# Interface replacements in an antibody Fv designed against a Vibrio quinol monooxygenase

The starting design was an antibody Fv modelled across helices, strands and an adjoining loop of a Vibrio quinol monooxygenase, with its heavy chain supplying most of the interface. All structures and binding outcomes here were computed rather than measured.

Target sequence: MIHLTATFHAQPGKEQELKEVLTRALEPTRNEEGCVRYQLFQDKDNACHFVFQEQFKDQQAFELHGKTEHFALLISQIDNLLECEPKLVFFDEL

Starting design: VH: QITLKESGPTLVKPTQTLTLTCTVSGFLPSLYDEHWIRQPPGKALEWLGVIEIEGKKSYNAAFMSRLTITKDNSKNQVVLTMNNMDPVDTATYYCARASIFDKAFDYWGQGTLVTVSS VL: DIQMTQSPSSLSASVGDRVTITCKASQDISDYFAWYQQKPGKAPKLLIYDATTRQTGVPDRFSGSGYGTDFTFTISSLQPEDIATYFCQQSDSYPYTFGQGTKLEIK

The predicted pose of the binder on its target:
Amino acid sequence: MIHLTATFHAQPGKEQELKEVLTRALEPTRNEEGCVRYQLFQDKDNACHFVFQEQFKDQQAFELHGKTEHFALLISQIDNLLECEPKLVFFDEL
Amino acid sequence: QITLKESGPTLVKPTQTLTLTCTVSGFLPSLYDEHWIRQPPGKALEWLGVIEIEGKKSYNAAFMSRLTITKDNSKNQVVLTMNNMDPVDTATYYCARASIFDKAFDYWGQGTLVTVSS
Amino acid sequence: DIQMTQSPSSLSASVGDRVTITCKASQDISDYFAWYQQKPGKAPKLLIYDATTRQTGVPDRFSGSGYGTDFTFTISSLQPEDIATYFCQQSDSYPYTFGQGTKLEIK
Repeated sequence: MIHLTATFHAQPGKEQELKEVLTRALEPTRNEEGCVRYQLFQDKDNACHFVFQEQFKDQQAFELHGKTEHFALLISQIDNLLECEPKLVFFDEL
Repeated sequence: QITLKESGPTLVKPTQTLTLTCTVSGFLPSLYDEHWIRQPPGKALEWLGVIEIEGKKSYNAAFMSRLTITKDNSKNQVVLTMNNMDPVDTATYYCARASIFDKAFDYWGQGTLVTVSS
Repeated sequence: DIQMTQSPSSLSASVGDRVTITCKASQDISDYFAWYQQKPGKAPKLLIYDATTRQTGVPDRFSGSGYGTDFTFTISSLQPEDIATYFCQQSDSYPYTFGQGTKLEIK
């Protein structure tokens, strides 16, 4: 099991566009055979702050996710929308 | 344009500490782990260690007691520090990136030869 | 540590020949495996990752196969510019380890 979070911060005024870009990745990623969990959250107190909670079956499933067209599209679309680099953190389930 | 470039001293005396800096650009640091690898003249590559995207560090046990890798994202720099250098540590030192997805080293720095001698 | 045993250590072939290099891992590494080309005075260049996938920009005469412990690298028709040392590498577990290399020369 691969467990991670991915945190995104929109530039001020870009939060709606970022929300739309990130939301479009949900269904295609959930349709990947190896995707176990893929949820997007927006911070209630900061509309520019978004978090994915992600889970993939194994390293191979995670690798395939990184090679999908919908992931490449997501990366290309966020380039002008972010305040800072995304932050990815990997976890062990307790 | 993806670049990695090693910089630092090319000559170090025995017992001294080596500090090498890898300056990176042209890619999202959040998708790539940064590794240090060395190659003694005429010999195979030796993996030294990694600093992962979340800041976790892993070192080759053979060097662990004298090796430190740190990262400064504000400067796009990854720093290797290796204490107590010995002539057997003479090698070309490379930094390289590995995608968090496939873990292959798709881009390397040009390398810097570090000679350890009196 | 996972040992990577590469064979042969050196190889001489003519332009147009099919060249095959093998690498054996000391334990099952599935497809966490790559092939590199290194020319004198240069950094390694990634050719094949995940055992079989050709890196972008790598000519299709280069190919890889294998899974688990036994891996094969092939140049289908050797070209003059393919003179280099070739290395295998495992990325299954730290420390990542490399084969000793195969030095390829043209007759």

Binder residues carry the prefix H: (heavy) or L: (light) and are numbered sequentially along each chain. Target residues have no prefix.

In CDR-H1, H:L28 lay against I75, H:P29 against E85, H:S30 against P86, and H:L31 against F71 and I75. H:I53 of CDR-H2 met L88. In CDR-H3, H:F101 rested among F62, E63, G66 and F71, while H:D102 paired with K67. The light chain placed L:Y32 on Q59 and L:D50 near E63. Each mutant was compared with the parent, the best design up to that point.

## 1. H:I100→V

H:I100 in CDR-H3 grazed Q59, F62, L88 and F90. Shortening it to valine probably impaired binding, according to the prediction. The mutant could not be placed reliably on the target and was dropped. Isoleucine's extra carbon may have been needed to reach this largely hydrophobic patch.

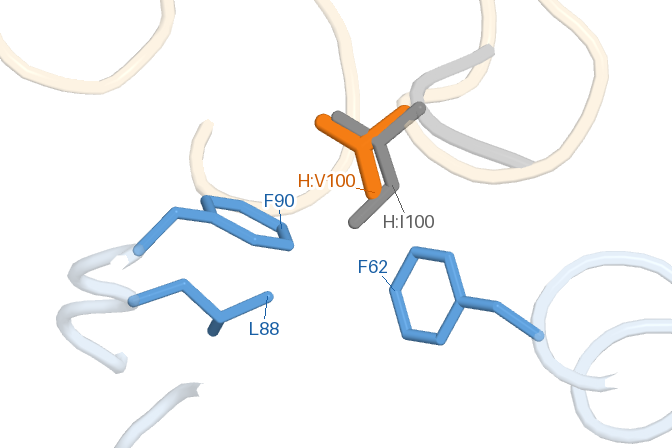
H:I100→V beside F62, L88 and F90, with the old side chain gray, the new one orange and target residues blue. These views use one predicted model apiece and draw its polar contacts as dashes; some don't hold up in repeat predictions, and the text doesn't count them.

## 2. H:D102→P

H:D102 lay against E63 and formed a salt bridge with K67. Proline was evaluated in its place, and the computed call was unfavorable. No dependable pose emerged, and the parent stayed. Proline restricts the backbone and lacks an amide hydrogen, so it may have distorted CDR-H3.

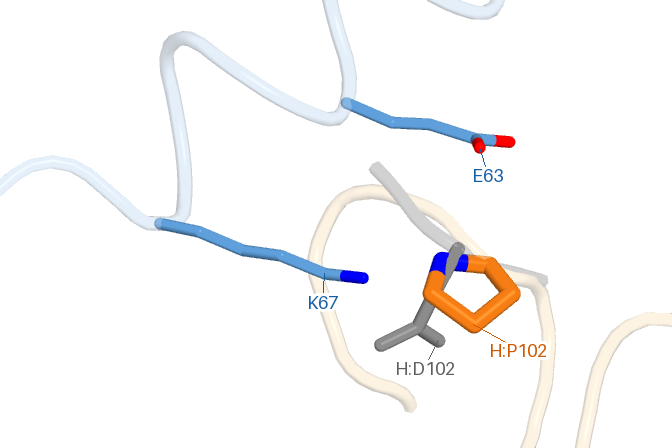
H:D102→P with target residues E63 and K67.

## 3. L:D50→Y

L:D50 in CDR-L2 sat close to E63, another negative charge. Tyrosine here was predicted to be unfavorable for binding and was not kept. The binding mode became uncertain, suggesting that aspartate offered something that outweighed the apparent repulsion.

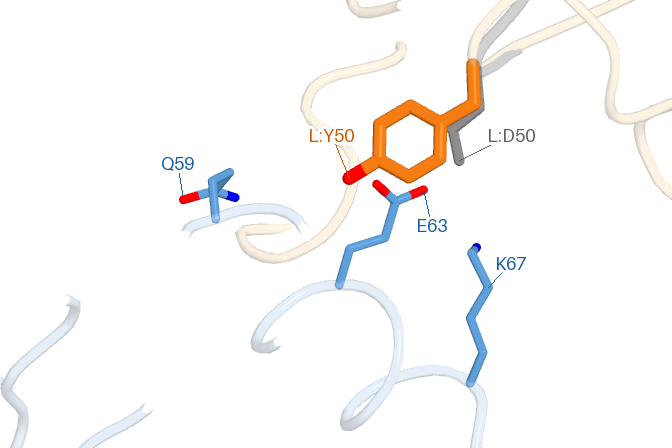
L:D50→Y laid onto the parent's pose, near Q59, E63 and K67.

## 4. H:F101→I

H:F101 contacted F62, E63, G66 and F71 and made a backbone hydrogen bond with Q59. Isoleucine was likely a setback for predicted binding. The mutant had no settled pose and was discarded. A branched side chain may fit poorly where a flat ring can lie over the helix at G66.

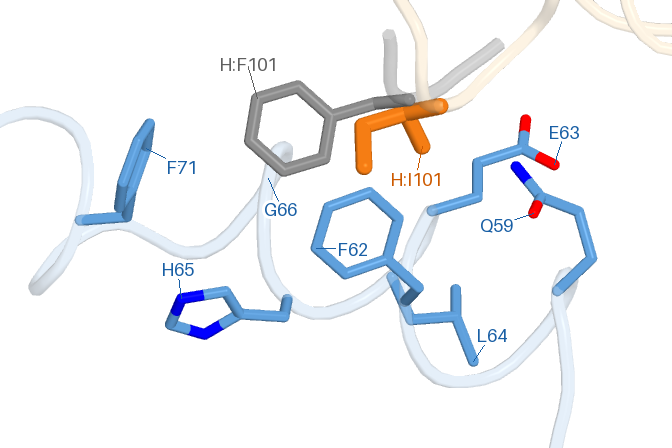
H:F101→I superimposed on the parent's pose, with F62, E63, G66 and F71.

## 5. H:F101→Y

Tyrosine added a hydroxyl to the ring that touched F62 and F71. In the model, this probably weakened binding. No trustworthy complex was obtained, and phenylalanine stayed. The hydroxyl may have lacked room or a polar partner.

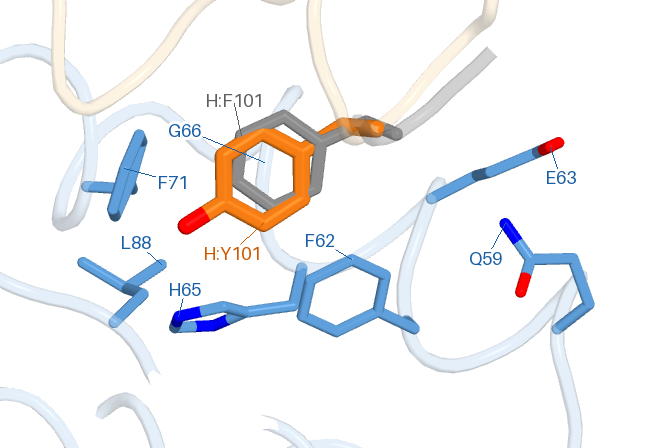
H:F101→Y among F62, H65, G66, F71 and L88.

## 6. H:F101→L

Leucine was evaluated in place of the same ring, which covered G66 and its neighbors, and the predicted effect was unfavorable. The mutant's placement was unresolved, and it was set aside. Hydrophobicity alone apparently could not stand in for a broad aromatic face.

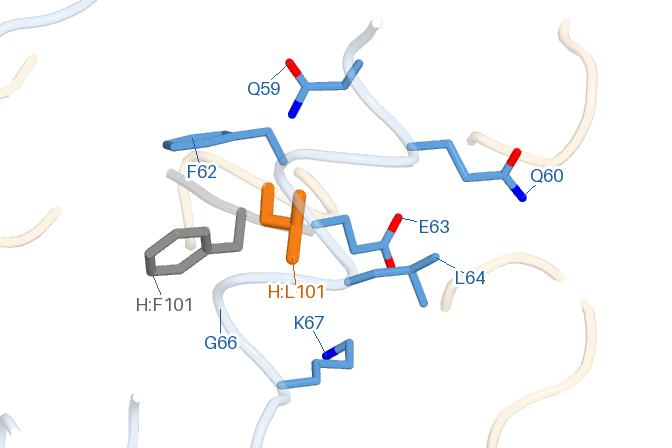
H:F101→L laid onto the parent's pose, with F62, E63, G66 and K67.

## 7. H:F101→T

Threonine put a small polar group where H:F101 had met F62, E63, G66 and F71. It was computed to be unfavorable for binding, so the parent stood. No reliable pose was available, but the loss of nonpolar surface was a plausible cause.

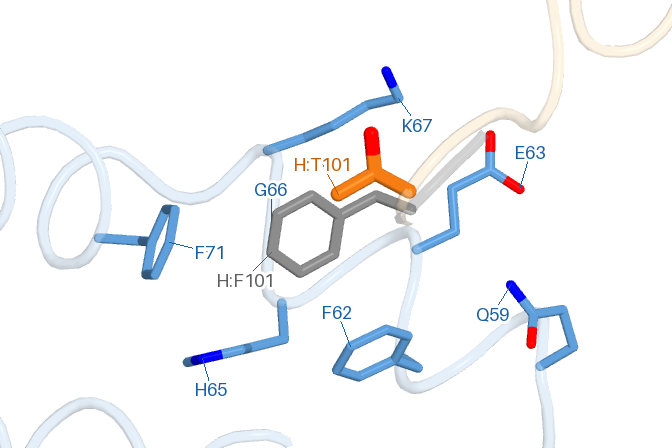
H:F101→T overlaid on the parent's pose, with F62, E63, G66 and F71.

## 8. L:Y32→K

L:Y32 in CDR-L1 leaned on Q59. Lysine was likely a wash for predicted binding and was not adopted. It made no lasting contact with the target, which implied that the packing on Q59 contributed little.

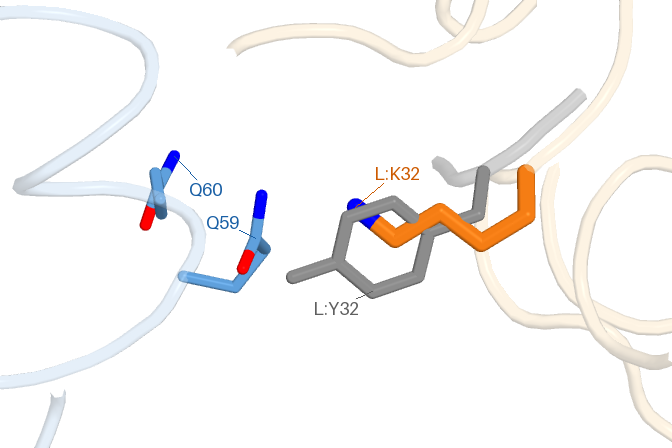
L:Y32→K beside Q59 and Q60.

## 9. L:D31→L

L:D31 in CDR-L1 only brushed Q60. Leucine probably made no difference to modelled binding, and aspartate was retained. The new side chain did settle against Q60, but a hydrophobic contact with a polar residue at the rim presumably gained little.

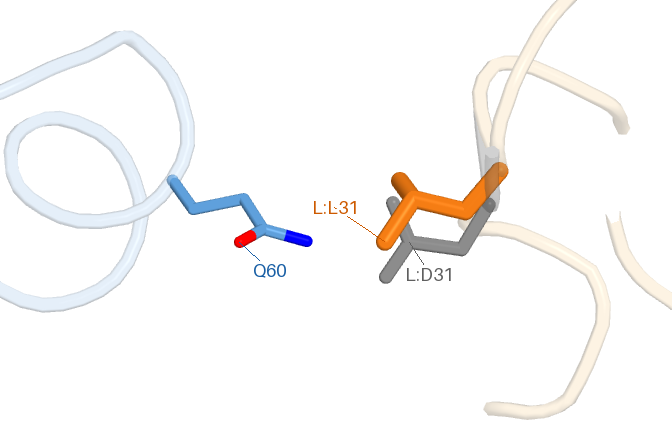
L:D31→L next to Q60.

## 10. H:I53→S

H:I53 rested on the strand residue L88. Serine was assessed there, and the prediction was unfavorable. The mutant lacked a well-defined pose and was dropped. Serine was probably too short and polar to cover the target's leucine.

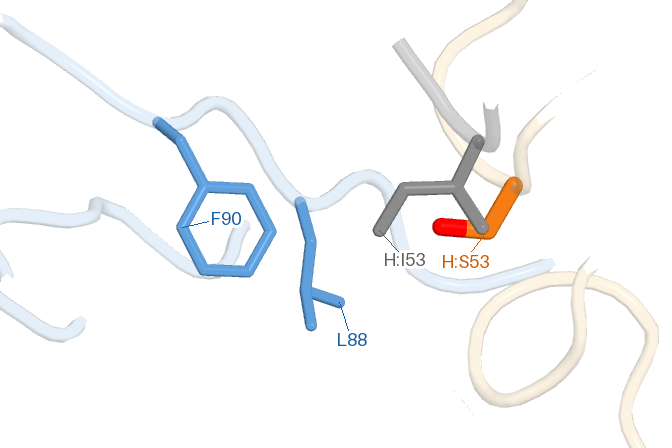
H:I53→S with L88 and F90.

## 11. L:Y32→T

Threonine replaced the ring on Q59 with a much smaller side chain. The replacement was predicted to be neutral for binding, leaving the parent unchanged. L:T32 held no steady contact, again suggesting that the ring was dispensable in this parent.

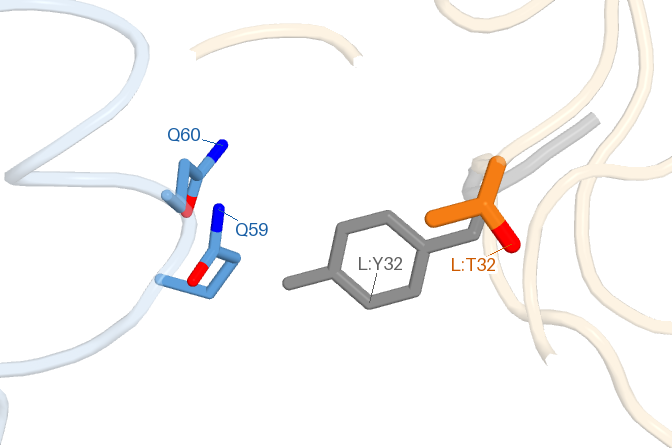
L:Y32→T near Q59 and Q60.

## 12. L:Y32→E

Glutamate introduced a negative charge where tyrosine had touched Q59. By computation it was likely a wash, and it was not carried forward. Like lysine, it did not engage the target consistently, so charge here seemed to matter little.

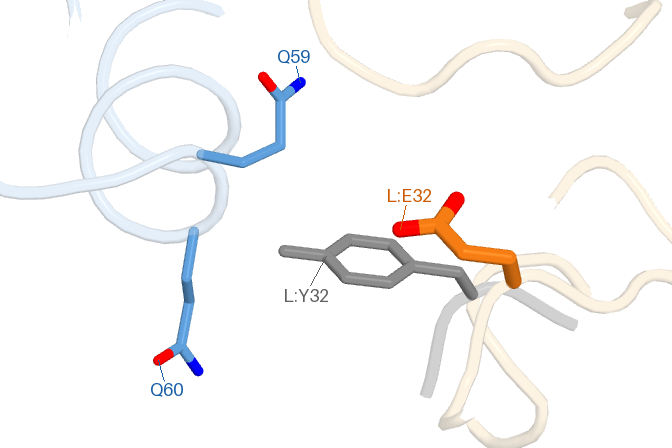
L:Y32→E alongside Q59 and Q60.

## 13. L:D50→N

Asparagine removed the charge of L:D50 near E63 while roughly preserving its shape. This probably impaired predicted binding. The complex was poorly defined, and aspartate stayed. Together with the tyrosine result, this suggested that the charge itself was useful, perhaps because K67 was also nearby.

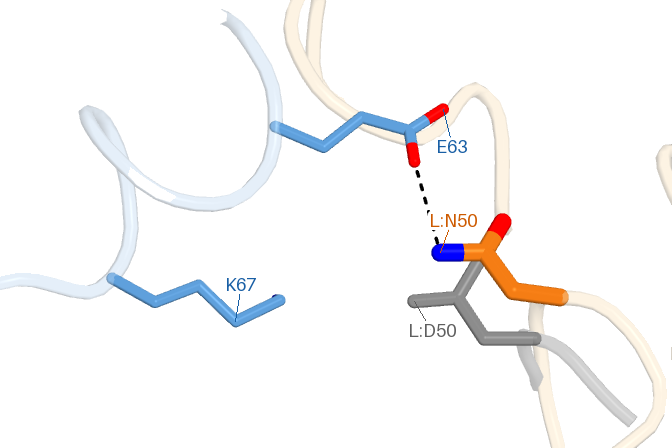
L:D50→N with E63 and K67.

## 14. H:I100→E

H:I100, in light contact with Q59, F62, L88 and F90, was exchanged for glutamate. The computed verdict was unfavorable, and the parent was kept. No credible pose resulted. A carboxylate would be costly to strip of water beside these mostly nonpolar residues.

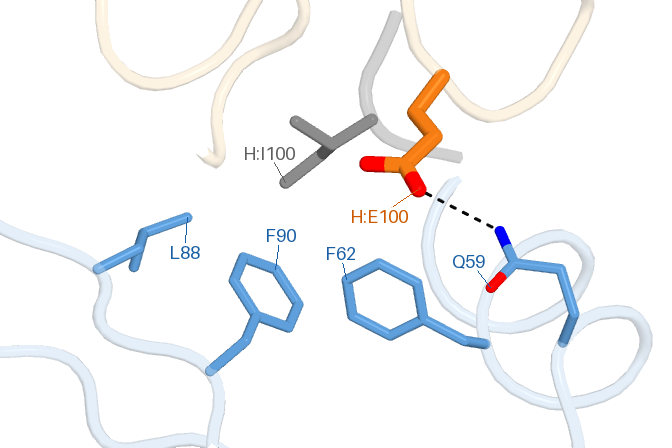
H:I100→E among Q59, F62, L88 and F90.

## 15. H:D102→G

Glycine removed the side chain that touched E63 and paired with K67. The replacement was predicted to be favorable for binding, and this mutant became the parent.

H:G102 only skimmed E63, and both the salt bridge and the contact of L:Y32 with Q59 were lost. Elsewhere, H:L31 gained packing on L88, and H:E54 formed a hydrogen bond to the backbone of F90. A smaller, more flexible residue may have let the Fv settle against the strand, a reading consistent with the poor result for rigid proline.

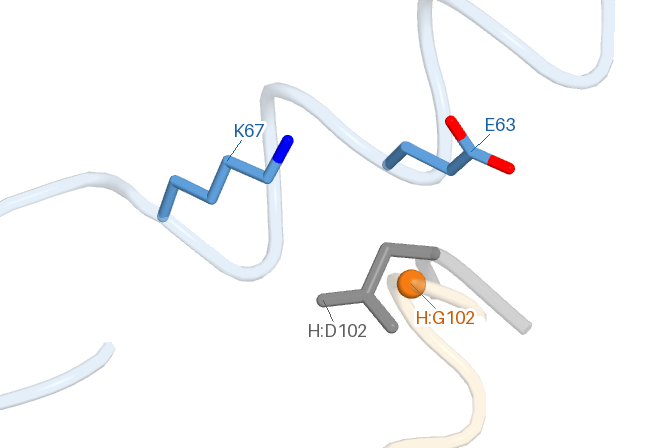
H:D102→G beside E63 and K67.

## 16. H:L31→F

In the new parent, H:L31 lay against I75 and L88. Phenylalanine was likely an improvement in predicted binding and was carried forward with H:G102.

The ring kept those contacts and also reached F8, F71 and P86. Nearby, H:L28 gained I78, and H:S30 made a backbone hydrogen bond with E85. The larger side chain appeared to fill the hydrophobic space between helix and strands more completely, seating CDR-H1 closer.

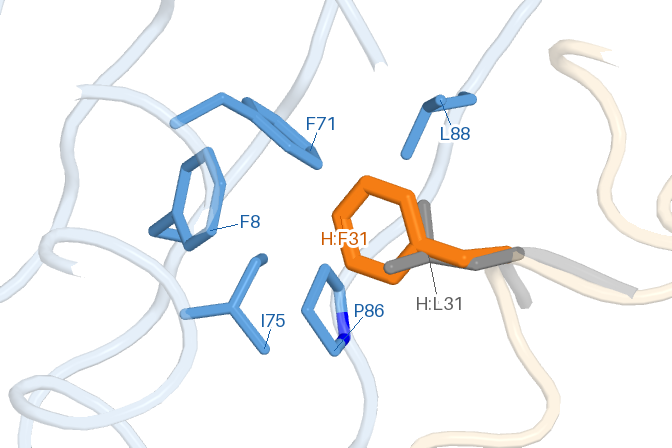
H:L31→F among F8, F71, I75, P86 and L88.

## 17. H:P29→Q

H:P29 rested against the loop residue E85. Glutamine probably improved binding, by a large predicted margin, and the mutant became the parent.

H:Q29 made a backbone hydrogen bond with E85. Across the interface, L:Y32 now packed against E63 and hydrogen-bonded to it, while L:D50 no longer sat close to that residue's charge. Removing proline frees a backbone amide and relaxes the loop, so the gain may have owed more to the main chain than to the glutamine side chain.

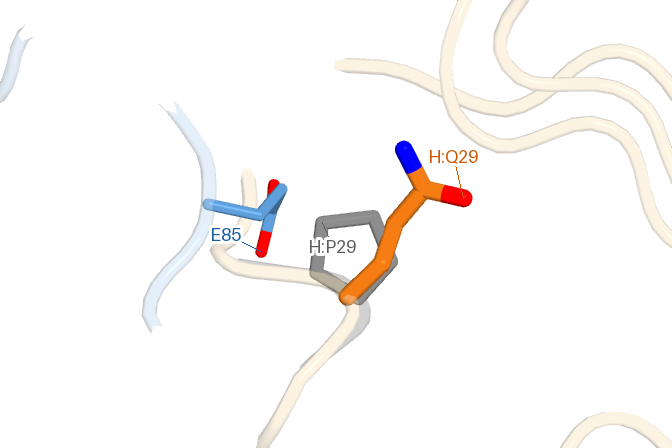
H:P29→Q next to E85.

## 18. H:F101→A

H:F101 still contacted F62, E63, G66 and F71 in this parent. Alanine was evaluated in its place, and the computed call was strongly unfavorable. The parent was retained.

H:A101 touched only G66 and K67. H:I53 lost L88 and L:Y32 lost E63, while H:L28 picked up L82, E85 and P86. These distant changes suggested that the ring had helped hold the whole Fv in position.

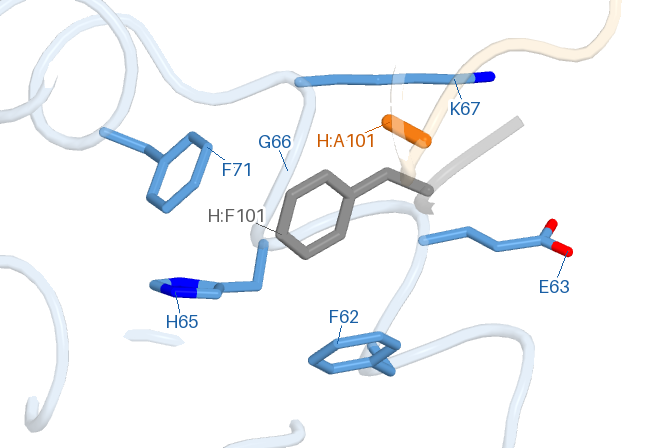
H:F101→A with F62, E63, G66, K67 and F71.

## The final design and the target's preferences

The best design was mutant 17, carrying H:P29→Q/H:L31→F/H:D102→G. Its predicted binding was far better than that of the start, and its interface was modelled with confidence.

Final design: VH: QITLKESGPTLVKPTQTLTLTCTVSGFLQSFYDEHWIRQPPGKALEWLGVIEIEGKKSYNAAFMSRLTITKDNSKNQVVLTMNNMDPVDTATYYCARASIFGKAFDYWGQGTLVTVSS VL: DIQMTQSPSSLSASVGDRVTITCKASQDISDYFAWYQQKPGKAPKLLIYDATTRQTGVPDRFSGSGYGTDFTFTISSLQPEDIATYFCQQSDSYPYTFGQGTKLEIK

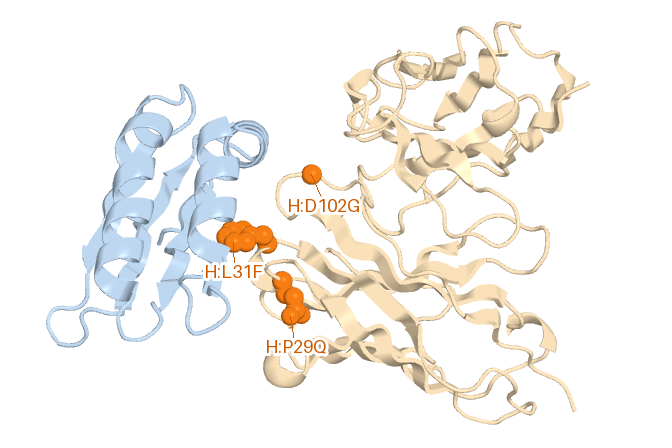
The final complex, with the target pale blue, the binder pale orange and the replacements H:P29→Q/H:L31→F/H:D102→G as orange spheres.

The predictions favored a hydrophobic core built on phenylalanines: H:F101 against F62, E63, G66 and F71, and H:F31 against F71, I75 and L88. Every alternative tried for H:F101, even tyrosine, fared worse. H:I100 on F62 and H:I53 on L88 supported this core, and the smaller or polar residues tried there were disfavored. H:L28 covered I75 and I78 but was never varied.

Around the core, the preferred design hydrogen-bonded to the target's loop and strand, through H:Q29 to E85, H:S30 to E85 and the P86 backbone, and H:E54 to the F90 backbone. Aspartate was favored at L:50, where it ultimately formed a salt bridge with K67. L:31 and L:32 tolerated the replacements tried, although L:Y32 was not retested after it engaged E63. Finally, the predictions appeared to reward backbone freedom, favoring glycine at H:102 and glutamine at H:29 and arguing against proline at either position.